Researcher: Which surface of the target, an ABM domain-containing protein from Bdelloidea, does this 71-residue minibinder cover?

Target: MSRSFIRCVVDIYVKPESIEKVRAILLKIVEDSRTEDGCVEYHLFENISDKFQFTFIEIWESEDAFEDHLQSDHIRQASVDVNGDLSKTPDIKRYKYVQVTSRKKNLSKISRFCTLI

Starting binder: SEEEEVEELFREAVREVTRAILEEGPDDDEEMLETGYFAMRDKAKELGYPESVKKAAVLRMKQALAEVLAQ

Here is the predicted structure of the unmutated complex.
Amino acid sequence: MSRSFIRCVVDIYVKPESIEKVRAILLKIVEDSRTEDGCVEYHLFENISDKFQFTFIEIWESEDAFEDHLQSDHIRQASVDVNGDLSKTPDIKRYKYVQVTSRKKNLSKISRFCTLI
Amino acid sequence: SEEEEVEELFREAVREVTRAILEEGPDDDEEMLETGYFAMRDKAKELGYPESVKKAAVLRMKQALAEVLAQ
Repeated sequence: MSRSFIRCVVDIYVKPESIEKVRAILLKIVEDSRTEDGCVEYHLFENISDKFQFTFIEIWESEDAFEDHLQSDHIRQASVDVNGDLSKTPDIKRYKYVQVTSRKKNLSKISRFCTLI
Repeated sequence: SEEEEVEELFREAVREVTRAILEEGPDDDEEMLETGYFAMRDKAKELGYPESVKKAAVLRMKQALAEVLAQ
């Protein structure tokens, strides 16, 4: 089986009256998710053009790790806690990285990286 | 100590990333992090290091990559 990250983008749409409550819950999700096995990155963003829309951008070591995350107790509890506070169902998209191929190696970058040892 | 364990995992990541690049593997930042991550995970499992040590080493690796790629 090939080993590759999965990048997940999750859009959350919040009712205006619930913004402060939900923001706090989403920040707790970030904190808890970062402790999970297989979580490589987990970040929360606000849409500059729509202050009621938040986005998680995540990297997991595998799709199985992401599925375990979705089934975790803290995610299940957060779903209960936000019940009635969202204006629509969260949108979940799963991506794999499309490799950028260089025709010429950057030997300076390689050398700098190797000096970190 | 925990610091020694973190550094050992970080060195393993650097060794494996360096090897992969020299064998004509990809050298963009996403591929370097991925290669280093799995090297650290495998070594941590082999040596019985806890998840907290692995996560600290991954953070160390991310910081190192940011330094190198910013230039």

Modeller: Its three helices cover the target's N-terminal segment, neighbouring strands, an acidic loop and a C-terminal helix. All structures and binding effects discussed here are computed, not measured.

Researcher: What does E34Q/R41K do to the starting binder?

Modeller: Computed binding goes up, making this the running best. Binder Q34 keeps the glutamate's contacts with target S4 and F5, including a hydrogen bond to the F5 backbone. Binder K41 retains the salt bridge to target E61 without the arginine's close approach to target R3. Reduced repulsion may help, though neither substitution is tested alone.

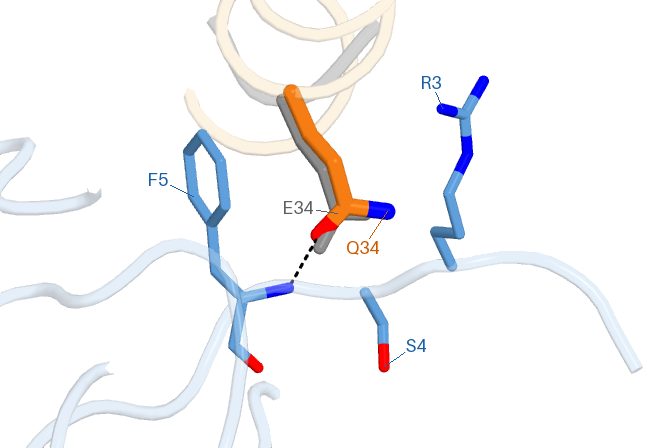
E34Q beside target R3, S4 and F5, with the old side chain gray, the new one orange and target residues blue. In every panel, a dashed line is a polar contact in that particular model; some don't hold up in repeat predictions, and the text doesn't count them.

Researcher: And adding Y37F/M61E?

Modeller: That design scores far below the running best. It has no reliable predicted placement, so any explanation rests on the old contacts. Y37F removes the hydroxyl that bonds to target E61, while M61E puts a charge where methionine lay against target F113. Either could be costly.

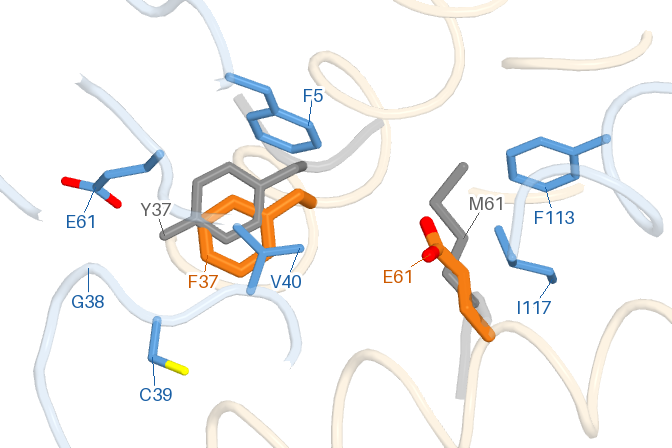
Y37F/M61E with target F5, V40, E61 and F113.

Researcher: How does L22E/D27S/E51L/V68F fare?

Modeller: It is predicted to strengthen binding, and all four substitutions carry forward. Binder L51 rests against target D37 without the glutamate's like charge, plausibly easing repulsion. Binder F68 keeps the valine's contacts with target K109 and F113, exchanging R112 for I110. Binder position 27 leaves target K105 and only grazes I110, while 22 has no persistent contact either way. The credit cannot be divided among them.

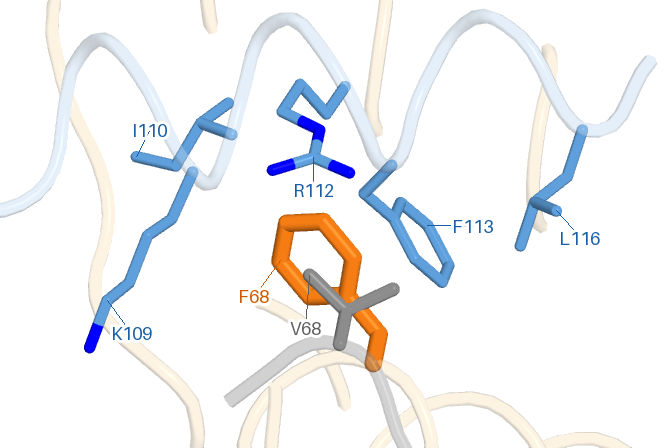
V68F among target K109, I110, R112 and F113.

Researcher: What about D29R/K54F?

Modeller: This scores above the running best and replaces it. Binder R29 forms a salt bridge with target E41, where aspartate had no steady partner. Binder F54 gives up the lysine's bridge to target D37, but binder K41 now pairs with that residue. The added charge pairing may explain the gain, which comes despite some lost packing on target I110 and F113.

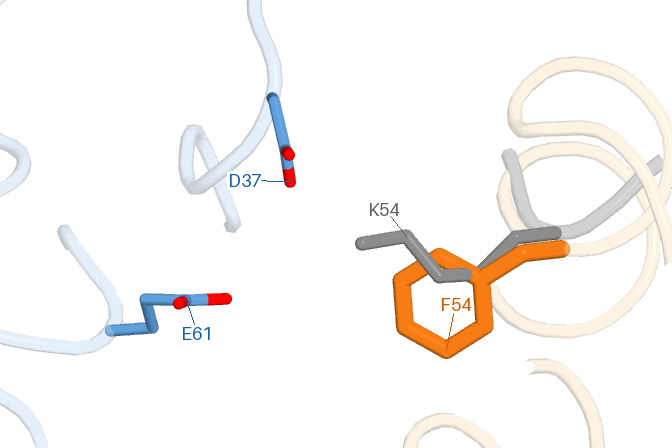
K54F with target D37 and E61.

Researcher: What happens with D28N/L51S?

Modeller: Computed binding goes down. In the binder's loop, N28 keeps the aspartate's hydrogen bond and packing with target Y97. On the third helix, S51 hardly reaches target D37, which leucine lay against, and binder K55 takes over the D37 bridge from binder K41. Lost packing, this rearrangement or the missing charge at 28 could each matter.

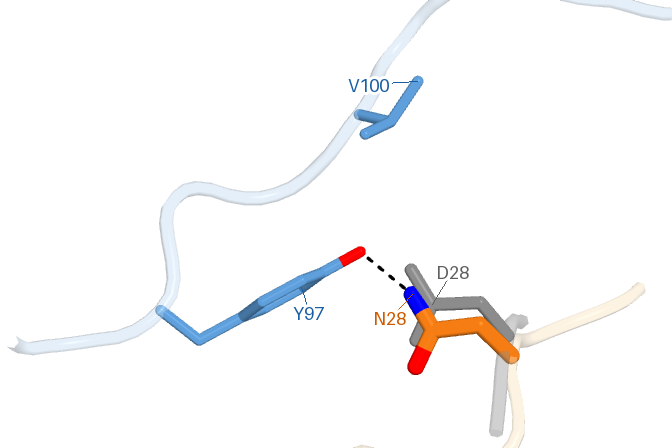
D28N beside target Y97 and V100.

Researcher: And V14I/F68L?

Modeller: It scores about level with the running best, which stays. On the binder's first helix, I14 adds target F113 to the valine's contact with I117. Binder L68 still touches target F113 but trades K109 for R112. Both positions remain hydrophobic, which may be enough here.

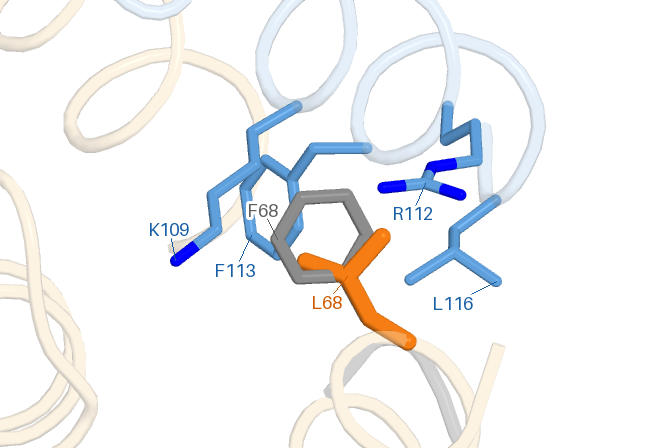
F68L with target K109, R112, F113 and L116.

Researcher: What of L47K/F68L?

Modeller: Computed binding is essentially unchanged, and neither substitution is kept. Binder position 47 has no lasting target contact as leucine or lysine. Binder L68 covers target K109 and F113, as phenylalanine does, and adds R112. Both designs containing F68L suggest that an aromatic ring is optional there.

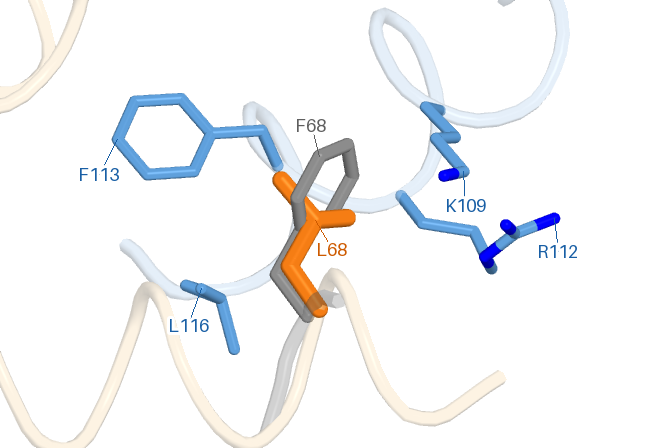
F68L beside target K109, R112, F113 and L116.

Researcher: How does R29H/Q34N compare?

Modeller: It is predicted to weaken binding. Histidine, shorter than arginine and mostly neutral, loses the salt bridge to target E41. Binder N34 keeps the bond to the target's F5 backbone, adds one to the R3 backbone and shifts packing from S4 to M1. The lost bridge seems the likelier cause, though it is not isolated.

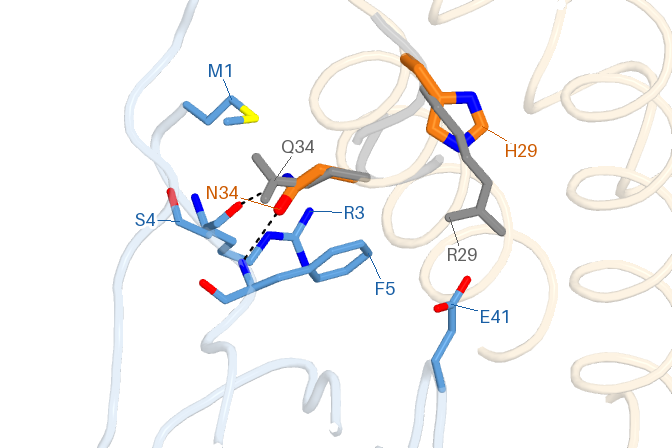
R29H/Q34N with target M1, R3, S4, F5 and E41.

Researcher: What does D28Y/E30I give?

Modeller: A design that scores below the running best. Binder Y28 lies against target V100, abandoning the aspartate's hydrogen bond to Y97. Binder I30 touches target F5 and Y97 but cannot replace the glutamate's salt bridge to R7. The new packing apparently fails to repay the lost polar contacts.

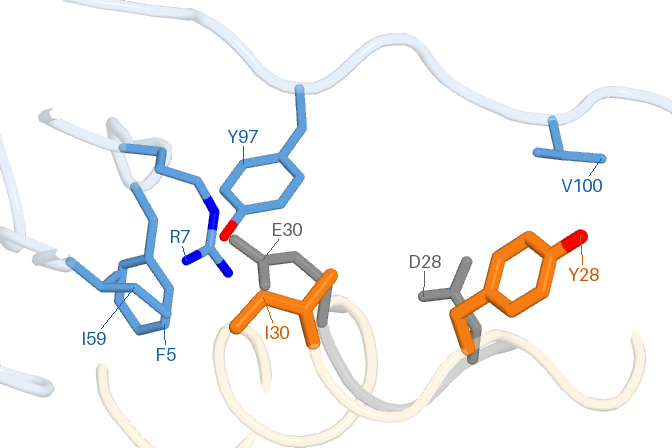
D28Y/E30I among target F5, R7, Y97 and V100.

Researcher: And E31L/F38M, both on the second helix?

Modeller: Computed binding falls. Binder L31 touches target Y97 and Q99 but loses the glutamate's hydrogen bond to Q99. Binder M38 meets target R3, F5 and E61, just as phenylalanine does, while binder K41 loses its packing against E61. The cost could come from the missing bond or from replacing a rigid ring with a flexible chain.

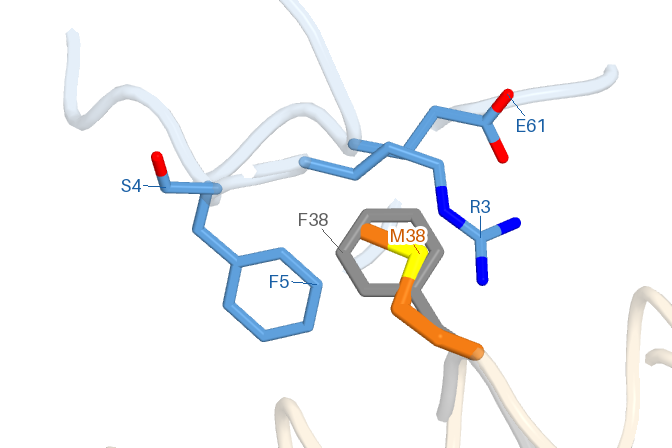
F38M with target R3, S4, F5 and E61.

Researcher: What is the prediction for L33V/L51K?

Modeller: Computed binding goes down sharply. Binder V33 still touches target F5, and binder K51 adds a salt bridge to the leucine's contact with target D37. However, binder K41 loses its own D37 bridge, binder K55 its bond to the target C39 backbone, and binder K62 its packing on target E41. The new lysine may disturb an existing network, or the smaller valine may fit less well.

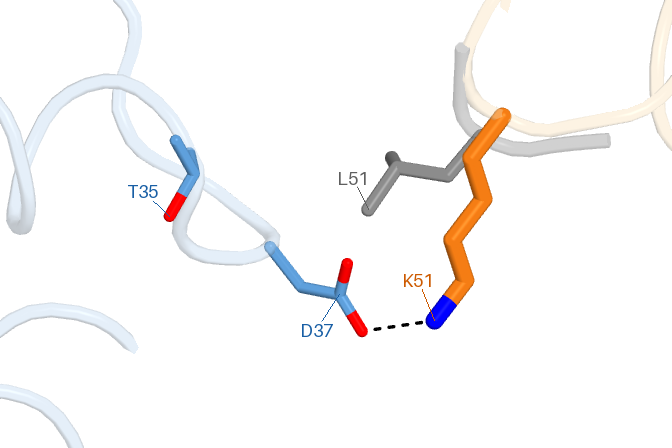
L51K beside target T35 and D37.

Researcher: How about Y37Q/F38L?

Modeller: This scores far below the running best, and its position on the target is too uncertain to describe new contacts. Both original binder rings lie against target F5 and E61, with Y37 also reaching target V40 and F38 target R3. Removing both plausibly dismantles a central packing patch.

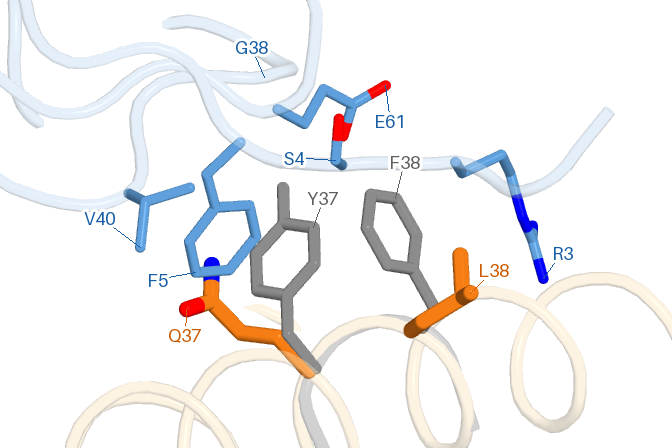
Y37Q/F38L laid onto the earlier design's pose, with target R3, F5, V40 and E61.

Researcher: What follows from A44S/K62F?

Modeller: The pair is predicted to weaken binding greatly. Binder position 44 makes no steady target contact before or after. Binder F62 lies against target V40 and E41, but cannot make the lysine's hydrogen bond to the V40 backbone. Losing that bond and a positive charge beside E41 is a likely cause, although A44S could affect the binder's own helix.

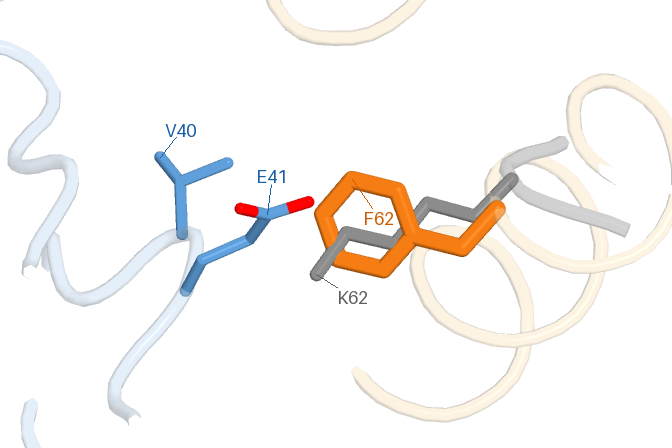
K62F with target V40 and E41.

Researcher: And Y37F/F38A?

Modeller: Computed binding drops steeply. Binder F37 preserves the packing on target F5, V40 and E61 but lacks the tyrosine's hydrogen bond to E61. Binder A38 loses the phenylalanine's contacts with target R3, F5 and E61. A ring at 37 therefore seems insufficient when both its hydroxyl and its neighbour's bulk are gone.

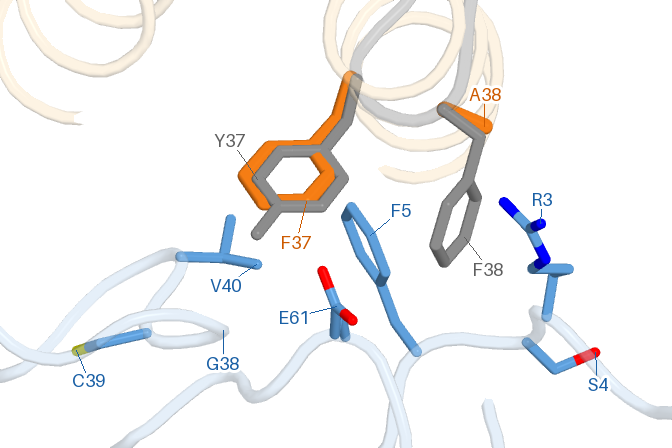
Y37F/F38A among target R3, F5, V40 and E61.

Researcher: Where does E22L/Q34R land?

Modeller: It scores about the same as the running best and is not carried forward. Binder position 22 still has no regular partner. The binder's new arginine exchanges packing on target S4 for M1, keeps touching F5, and bonds to the backbone of R3 instead of F5. One backbone bond may stand in for another.

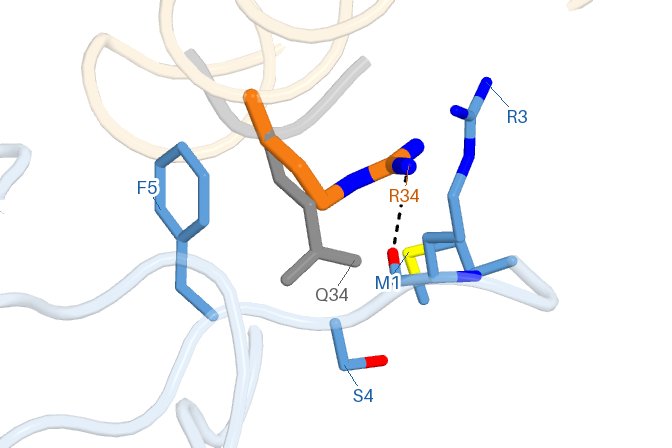
Q34R beside target M1, R3, S4 and F5.

Researcher: What about Q34M/K55S?

Modeller: That is predicted to weaken binding. Binder M34 keeps the packing on target S4 and F5 but loses the backbone hydrogen bond. Binder K55 bonds to the backbone of target R34, E36 and C39 and touches T35, whereas the short serine holds none of these. Both substitutions remove backbone bonds, so either may contribute.

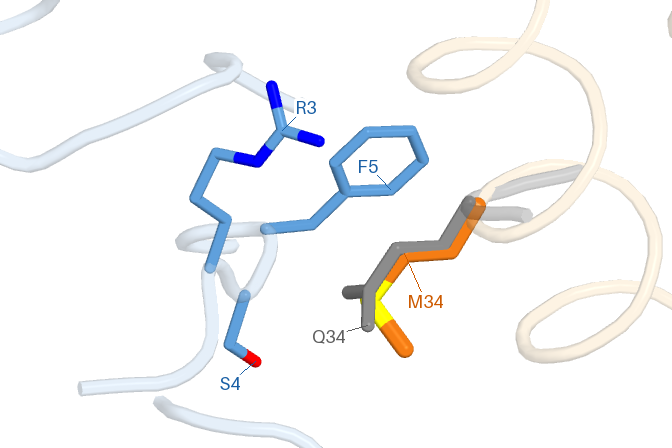
Q34M with target R3, S4 and F5.

Researcher: And E30Q/K62N?

Modeller: The design scores below the running best. Binder Q30 stays against target Y97 but loses the salt bridge to R7. Binder N62 bonds to target E41 in place of the V40 backbone, and binder R29 loses its bridge to E41. Neutral amides appear to be poor replacements for at least one of these charged side chains.

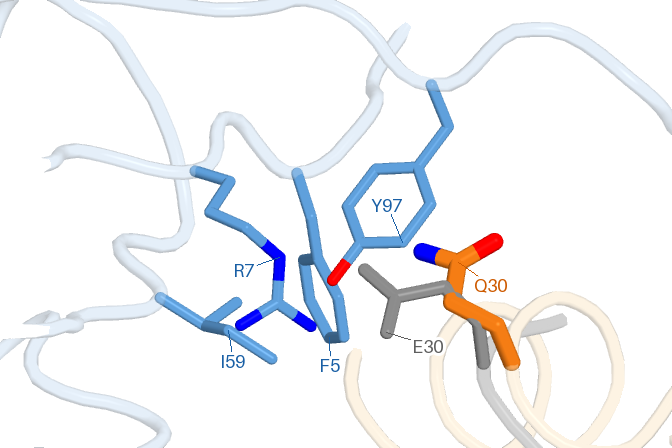
E30Q among target F5, R7, I59 and Y97.

Researcher: Which design is best overall?

Modeller: The one combining E34Q/R41K, L22E/D27S/E51L/V68F and D29R/K54F. It scores far above the start, with a confidently predicted interface.

Final binder: SEEEEVEELFREAVREVTRAIEEEGPSDREEMLQTGYFAMKDKAKELGYPLSVFKAAVLRMKQALAEFLAQ

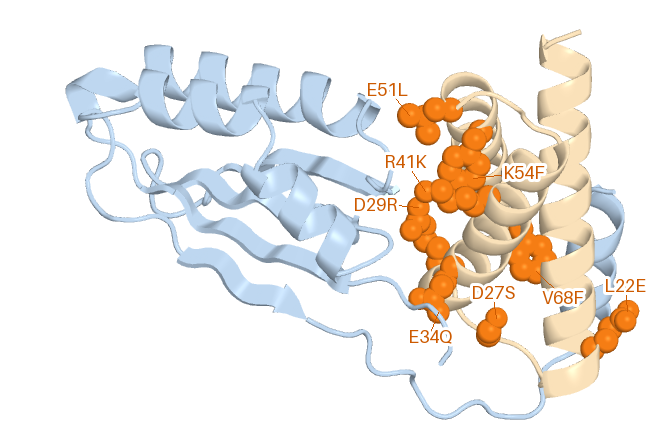
The whole final complex, with the target pale blue, the binder pale orange and side chains that differ from the start as orange spheres.

Researcher: So what does this target want from a binder?

Modeller: Since the substitutions come in groups, preferences at single positions are inferences. The predictions favor aromatic binder residues Y37 and F38 against target F5, with the tyrosine hydroxyl bonding to target E61. Around them they favor complementary charges: binder R29 with target E41, binder E30 with target R7, and binder K41 with target D37 and E61.

They also favor long lysines at binder 55 and 62 to reach the target backbone, a hydrogen-bonding side chain such as glutamine or arginine at 34, and binder D28 and E31 bonding to target Y97 and Q99. Hydrophobic residues cover the target's C-terminal helix, with some latitude at binder 14 and 68.

The changes to avoid, by these predictions, are stripping the central rings, replacing those lysines and trading polar partnerships for packing alone. At binder 51, designs with leucine score above their counterparts with glutamate, serine or lysine, so even a new salt bridge has to be weighed against the contacts lost around it.